A helical minibinder against a PTS transporter subunit IIA

Our starting design is a 64-residue minibinder that lays its first and third helices against the target, subunit IIA of a PTS lactose/cellobiose transporter from Holdemania filiformis.

Target sequence: MNEFESFIINVIAYSGESKKFSVQALAAAKRGEFAEAENWLKKSHDSLKTANTNSFELMQKEVGSESFKVSLLMVHALDHLSSAEEKMESTEELIELLKIIDQKWKGEKNNA

Starting binder: SEEEKRKEIAEIFVKFLKAFHEQQGLNDKELLDEEVSEIVEAAENSDDEDDVFRQFRKSLRKFL

Predicted structure:
């Protein structure tokens, strides 16, 4: 497997990993396990950071070539990364909403 | 420095965006110039290099 293919595979793989961690974060938050949810979000963010690093290293190599041509495969991999980032950000917003709902529900029970 | 790193990243992204625009046969210089400015501004105005990556991907998406 050549170096270009390896970077592409890694960008896609870490993007997929980030999506999986985001799913686990939301599941934990739905159970009221917000500390666990935050741990999954951190892992999701770390996977995205690794994907960003791999994507930049690949672009750096392509741009540094005297006859570089933009790879459509690289553009596809970047779309996977964008999708994973959007998923993580949406999950963060949903978890914050779930925290607010949980606090209000516990407040209502305490007042009863 | 972290500022120099963000600027170097932005320079690579701008070269990539311009090459993609040309390779796709696009002819929207006004949009290209605007998105190049957005990438440069992200590098100058943010302490987080992830913001530069995010802006680049957003800008690239506009040409797909």
């Amino acid at each position: 497997m050549n170096e270009f293919e390896s970077f592409i595979i890694n960008v896609i793989a870490y993007s997929g990993e980030s999506k999986k961690f985001s799913v686990q974060a939301l599941a934990a938050a739905k159970r009221g396990e917000f500390a666990e949810a935050e741990n999954w979000l951190k892992k999701s963010h770390d996977s995205l950071k690794t994907a960003n690093t791999n994507s930049f290293e690949l672009m750096q190599k392509e741009v540094g070539s005297e006859s570089f041509k933009v790879s459509l495969l690289m553009v596809h991999a970047l779309d996977h990364l964008s999708s994973a980032e959007e998923k993580m950000e949406s999950t963060e917003e949903l978890i914050e909403l779930l925290k607010i709902i949980d606090q209000k529900w516990k407040g209502e029970k305490n007042n009863a | 420095s972290e500022e120099e790193k963000r600027k170097e990243i932005a320079e690579i992204f701008v070269k990539f965006l311009k090459a993609f625009h040309e390779q796709q046969g696009l002819n929207d210089k006004e949009l290209l110039d605007e998105e190049v400015s957005e990438i440069v501004e992200a590098a100058e105005n943010s302490d987080d290099e992830d913001d530069v990556f995010r802006q680049f991907r957003k800008s690239l998406r506009k040409f797909l």

The binder's first helix covers a largely hydrophobic stretch of the target, from F56, M59 and V63 out to the loop carrying F68 and V70. Its third helix crosses target L78 and L81 and meets charged target residues, including K49, D79, E85 and E89. Every structure and every effect of a substitution here comes from computation, not measurement. Each mutant is built on, and compared with, the best design so far, which we call the template. Substitutions always refer to the binder.

Mutant 1. We begin with F16L, in the first helix, where the phenylalanine rests against target M59, V63, V70 and M74. This variant is predicted to bind much like the template, which stays as it is. The leucine gives up target M74 but reaches F68, so a smaller hydrophobic side chain seems able to cover enough of this patch.

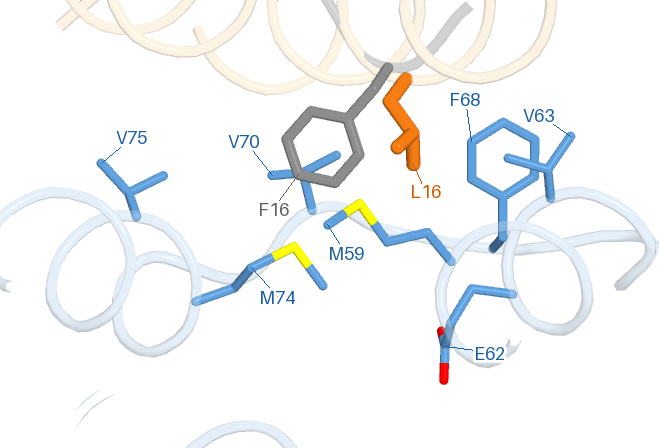
F16L beside target M59, V63, F68, V70 and M74, with the old side chain gray, the new one orange and target residues blue. The close-ups each come from a single predicted structure, whose polar contacts are dashed; the text follows the consensus of the predictions, so the two can differ.

Mutant 2. Next is F16L+Q23F+R57W. Besides binder F16, this replaces Q23, which hydrogen-bonds to the backbone of target V70, and R57, which hydrogen-bonds to target N52 and S82, lies along L78 and L81, and pairs with E85. Incorporating these is expected to reduce affinity sharply, and no reliable binding arrangement emerges. Since F16L alone is tolerated, suspicion falls on the other two, which trade polar contacts for bulky rings.

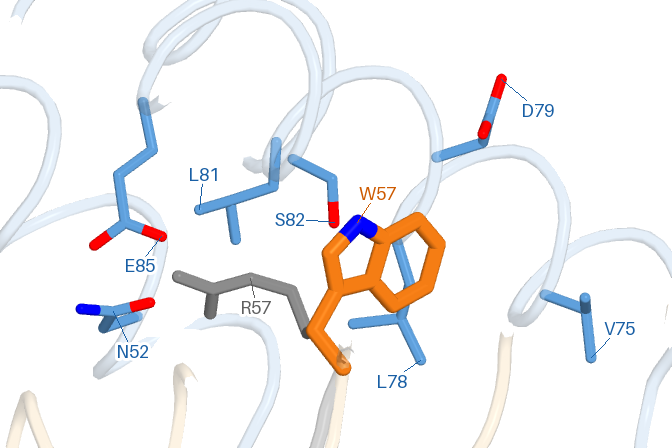
R57W, overlaid on the template's pose, with target N52, L78, L81, S82 and E85.

Mutant 3. E8K+I9T+I12L alters the early part of the first helix. Binder E8 has no lasting target contact, I9 touches target F56, and I12 touches target F56, M59, Q60 and V63. With these in place, the target is predicted to be engaged less well, and the binder's position becomes uncertain. Weaker hydrophobic cover of target F56 could be responsible, but so could the charge reversal.

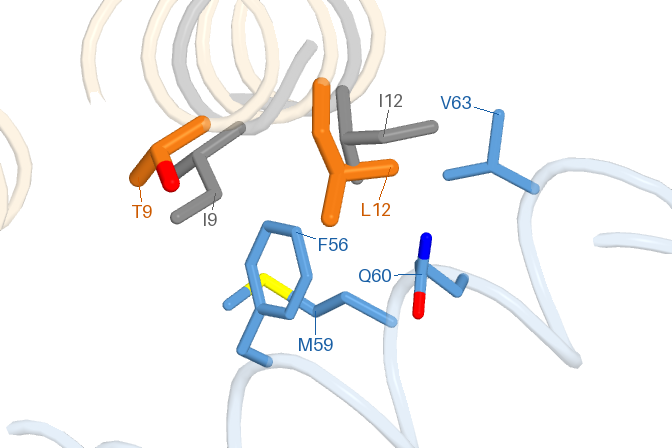
I12L and I9T near target F56, M59, Q60 and V63.

Mutant 4. L64Q changes the binder's last residue, which sits beyond the third helix against target V75. The variant is a stronger binder in the prediction and becomes the template. The glutamine still touches target V75, so the contacts do not explain the gain. A polar side chain may simply suit a chain end near solvent.

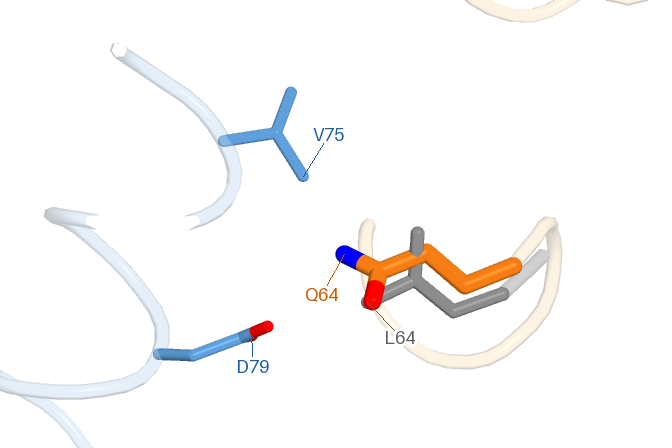
L64Q with target V75 and D79.

Mutant 5. F56M replaces the binder's own F56, a third-helix residue touching target M59 and L78. Incorporating it is not expected to alter affinity, and we keep the template. The methionine holds on to target M59 and loses L78, while binder R61 gains a hydrogen bond to target S82. An aromatic ring appears optional here.

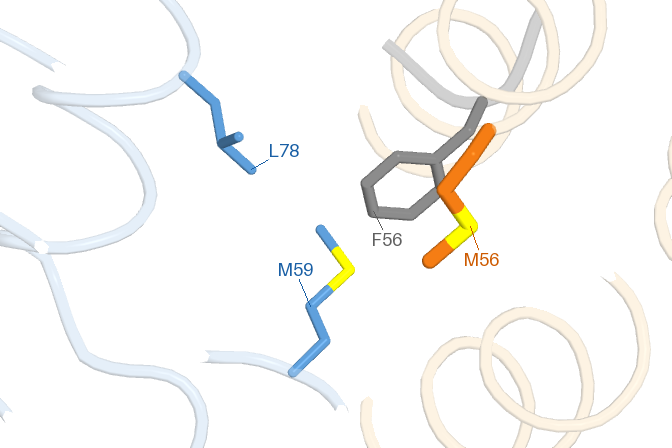
Binder F56M with target M59 and L78.

Mutant 6. Now take F13M+R57M+R61W. Binder F13 lies against target F56 and M59, while R57 and R61 form salt bridges with target E85 and D79, respectively. With this set in place, modelled engagement is far worse. Binder M13 loses target F56, and M57 stays against target L78 and L81 but loses the salt bridge and hydrogen bonds. Binder W61 touches target D79 and hydrogen-bonds to S82, but offers no charge. Removing two positive charges opposite an acidic surface is a plausible cause, though the change at 13 may contribute.

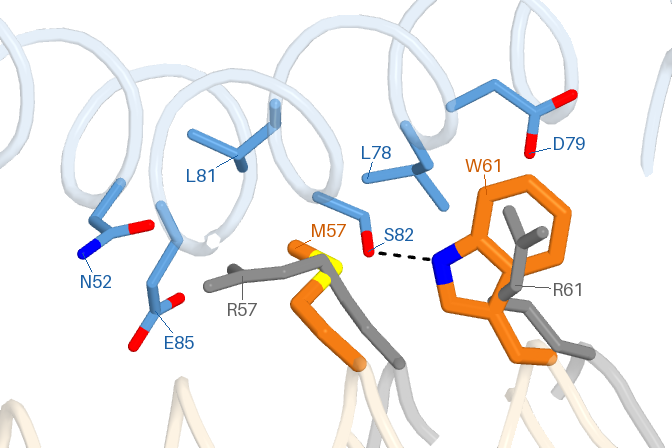
R57M and R61W with target N52, L78, D79, L81, S82 and E85.

Mutant 7. F16Y adds a hydroxyl to the ring that sits among target M59, V63, F68, V70 and M74. This variant is predicted to be a stronger binder, and we carry it forward. The tyrosine keeps target M59, F68 and V70, lets go of V63 and M74, and hydrogen-bonds to E62. It probably suits the site by covering the hydrophobic patch while reaching a polar partner at its edge.

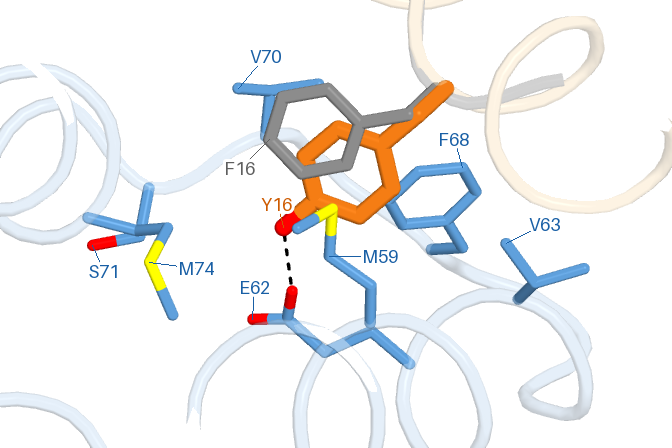
F16Y with target M59, E62, V63, F68, V70 and M74.

Mutant 8. I12V shortens the side chain that meets target F56, M59, Q60 and V63. Incorporating it should leave predicted affinity about where it is, so the template stands. The valine reaches the same target residues, suggesting that the extra carbon of isoleucine adds little.

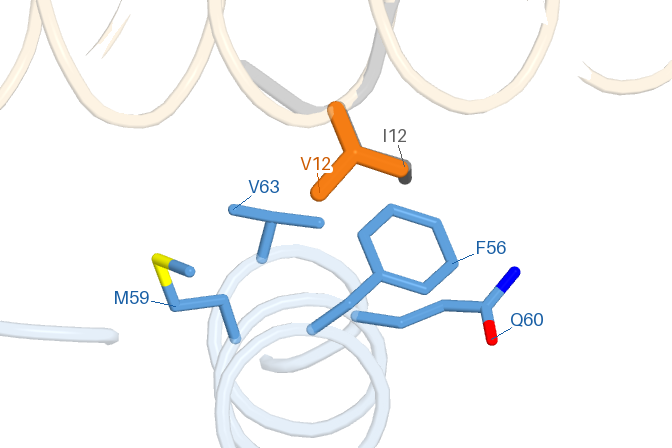
I12V with target F56, M59, Q60 and V63.

Mutant 9. F13L+Y16D+D50Q replaces the two binder rings on target M59, along with D50, a third-helix residue that hydrogen-bonds to target H45 and pairs with K49. With these in place, predicted engagement is far poorer, and the binder finds no dependable placement. An aspartate at 16 would put negative charge into a hydrophobic patch beside target E62, a likely problem, although we cannot separate it from the other substitutions.

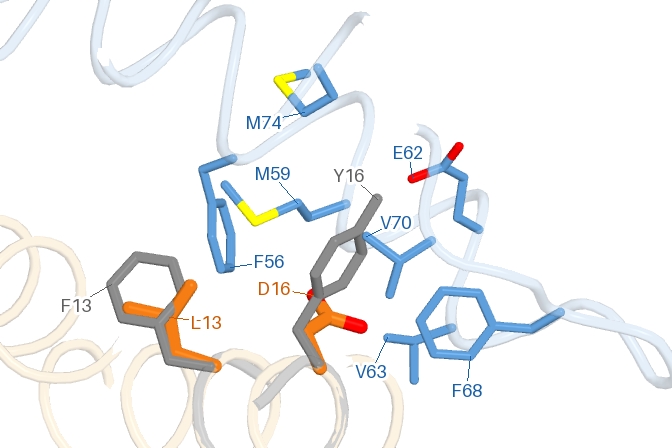
Y16D and F13L, superimposed on the template's pose, near target F56, M59, E62, F68 and V70.

Mutant 10. In F13R+K15W+Y16L, the same two rings change together with binder K15, which touches target V63. This variant is computed to be a much weaker binder, with no trustworthy complex to inspect. Leucine was tolerated at 16 earlier, though it cannot make the tyrosine's hydrogen bond. A charged arginine against target F56 and M59 may be the larger cost, and the tryptophan's share is unknown.

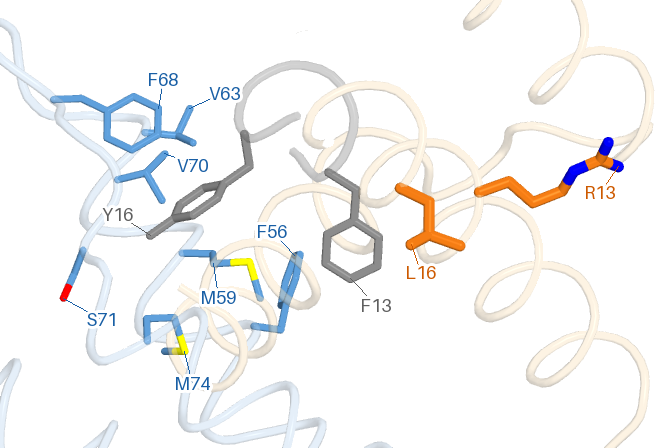
Y16L and F13R, placed in the template's pose, near target F56, M59, V63, F68 and V70.

Mutant 11. R54W replaces a third-helix arginine that forms salt bridges with target E85 and E89. Incorporating it is predicted to reduce affinity. The tryptophan still lies against target E85, but both salt bridges are gone, as are the contacts of binder D50 with target H45 and binder Q64 with target V75. This single substitution suggests that the acidic patch prefers positive charge to bulk.

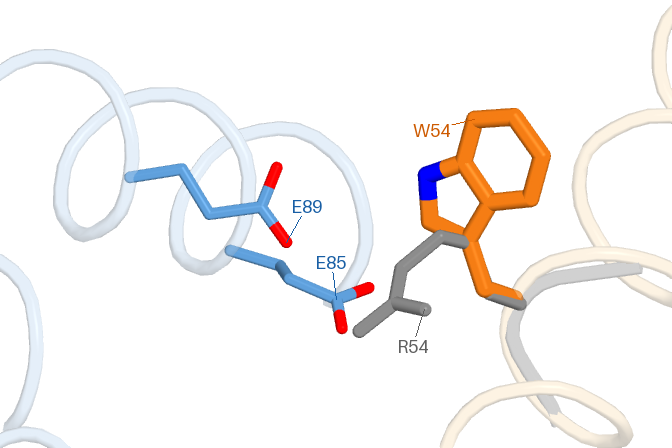
R54W with target E85 and E89.

Mutant 12. I12K puts a charge where the isoleucine touches target F56, M59, Q60 and V63. With it in place, the target is engaged about as well in the prediction, and the template is retained. The lysine keeps only target Q60 and V63, so position 12 looks forgiving. Binder Y16 also loses its hydrogen bond to target E62 as other contacts shift, a caution against crediting that bond with all of the tyrosine's benefit.

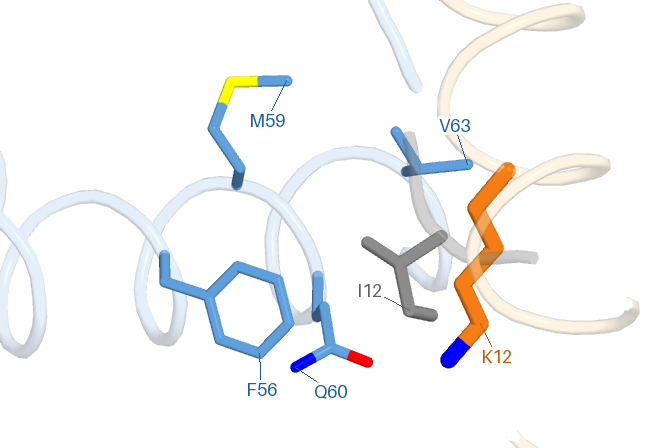
I12K with target F56, M59, Q60 and V63.

Mutant 13. Consider F20I+Q23I+R57G. Binder F20 touches target V70 and V75, Q23 hydrogen-bonds to the target V70 backbone, and R57 spans target N52, L78, L81, S82 and E85. The variant is predicted to be a far weaker binder and has no well-defined position. Isoleucine cannot make the glutamine's hydrogen bond, and glycine removes the arginine's side chain while probably loosening the helix. Either could matter, as could the lost ring.

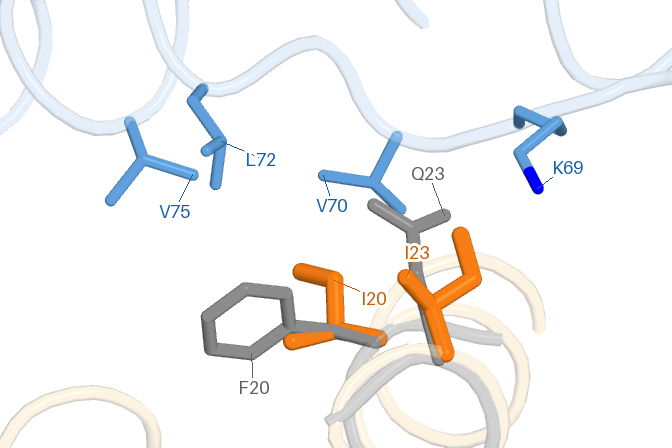
F20I and Q23I, laid onto the template's pose, with target K69, V70, L72 and V75.

Mutant 14. A19G+R54K+L60F involves both contacting helices. Binder A19 touches target F68, R54 pairs with target E85 and E89, and L60 meets target V75. Incorporating these is expected to boost affinity, and all three enter the template. Binder G19 only grazes target F68, K54 keeps the salt bridge to target E89, and F60 extends from target V75 to L78. Binder Y16 also regains target M74. Fuller hydrophobic cover from the new ring is an attractive explanation, but no substitution here is tested alone.

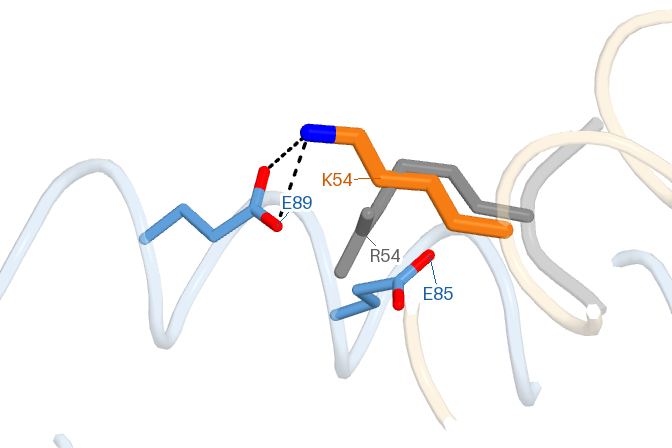
R54K with target E85 and E89.

Mutant 15. Y16F+F60L+Q64L restores three starting residues. In the template, binder Y16 hydrogen-bonds to target E62, F60 covers target V75 and L78, and Q64 just brushes target V75 and D79. With these reversions in place, modelled engagement is far worse. Binder F16 keeps the ring's contacts without the hydrogen bond, L60 hardly reaches target L78, and L64 rests on target V75. This agrees with the earlier gains at 16 and 64, without telling us how much position 60 adds.

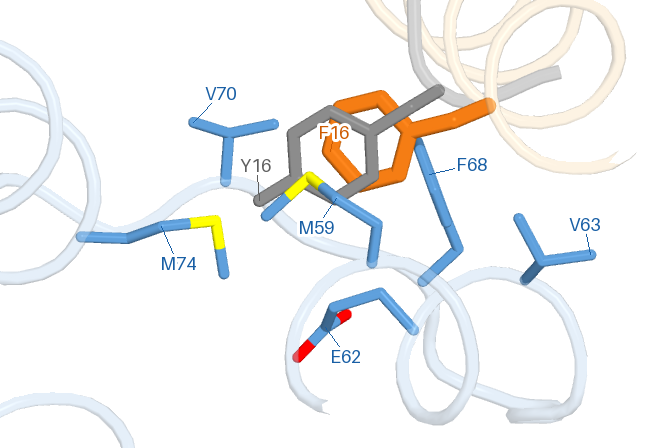
Y16F with target M59, E62, V63, F68, V70 and M74.

Mutant 16. F20D+Q23L+F53Y changes two binder residues that hold target V70, plus F53, a third-helix ring against target N52 and F56. This variant is a far weaker binder by prediction, and its placement is unreliable. A charge beside target V70 and the loss of the hydrogen bond to its backbone are both plausible causes. We cannot judge the added hydroxyl at 53 separately.

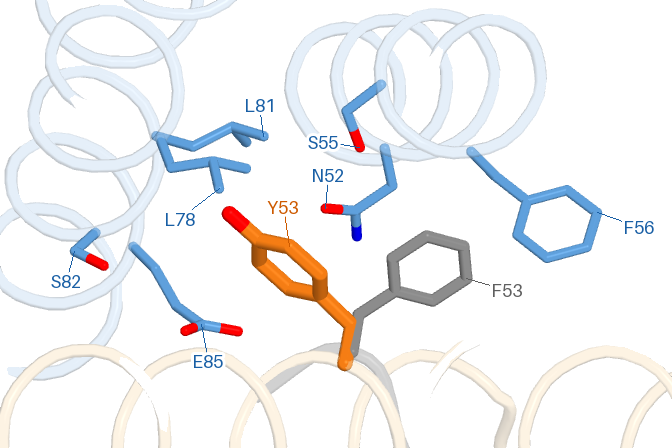
F53Y, overlaid on the template's pose, with target N52, S55, F56, L78 and L81.

Mutant 17. I12V returns on the current template, where the isoleucine touches target F56, M59 and Q60. Incorporating it is not predicted to change affinity appreciably, so the isoleucine stays. The valine keeps those contacts, although binder Y16 slips off target M74. Again, position 12 seems tolerant.

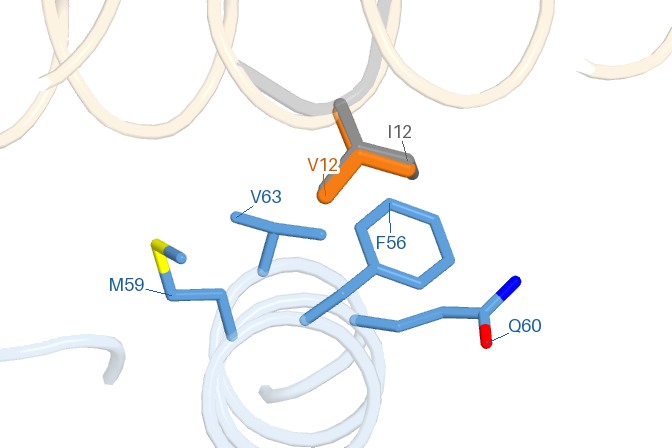
I12V with target F56, M59, Q60 and V63.

Mutant 18. D50E lengthens the acidic side chain that hydrogen-bonds to target H45 and N52 and pairs with K49. With it in place, the target is expected to be engaged as well as before, and the template is unchanged. The glutamate keeps only the bond to target N52, which suggests that the other contacts contribute little.

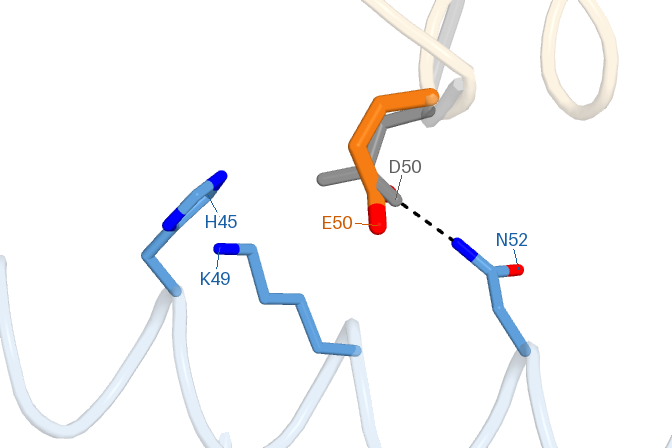
D50E with target H45, K49 and N52.

The best design overall is therefore mutant 14, carrying F16Y+A19G+R54K+L60F+L64Q. It has a confidently modelled interface and is predicted to bind far better than the starting design.

Final binder: SEEEKRKEIAEIFVKYLKGFHEQQGLNDKELLDEEVSEIVEAAENSDDEDDVFKQFRKSFRKFQ

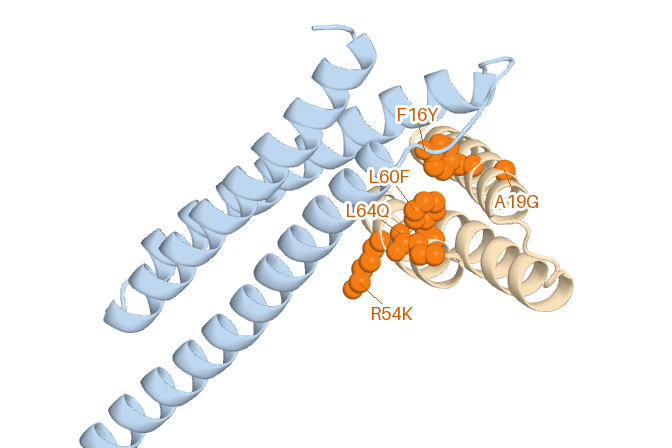
The final complex, with the target pale blue, the binder pale orange and side chains that differ from the start as orange spheres.

So what does this target want? The predictions favor hydrophobic cover from target F56 and M59 out to V70, supplied by binder F13, Y16 and F20. Position 16 has the clearest evidence, with tyrosine preferred, plausibly because it also reaches target E62. Binder Q23 adds a hydrogen bond to the target loop's backbone. On the third helix, the favored design places a phenylalanine at 60 over target V75 and L78, and positive side chains at 54, 57 and 61 facing target E85, E86 and E89. At the binder's end, glutamine is preferred to leucine.

Binder positions 12, 50 and 56 tolerate the single substitutions tried. The predictions argue against trading the positive charge at 54 for a bulky ring. They also discourage charges at 13, 16 or 20 and the removal of Q23 or R57, though those warnings come from combined substitutions and are less certain for any one position.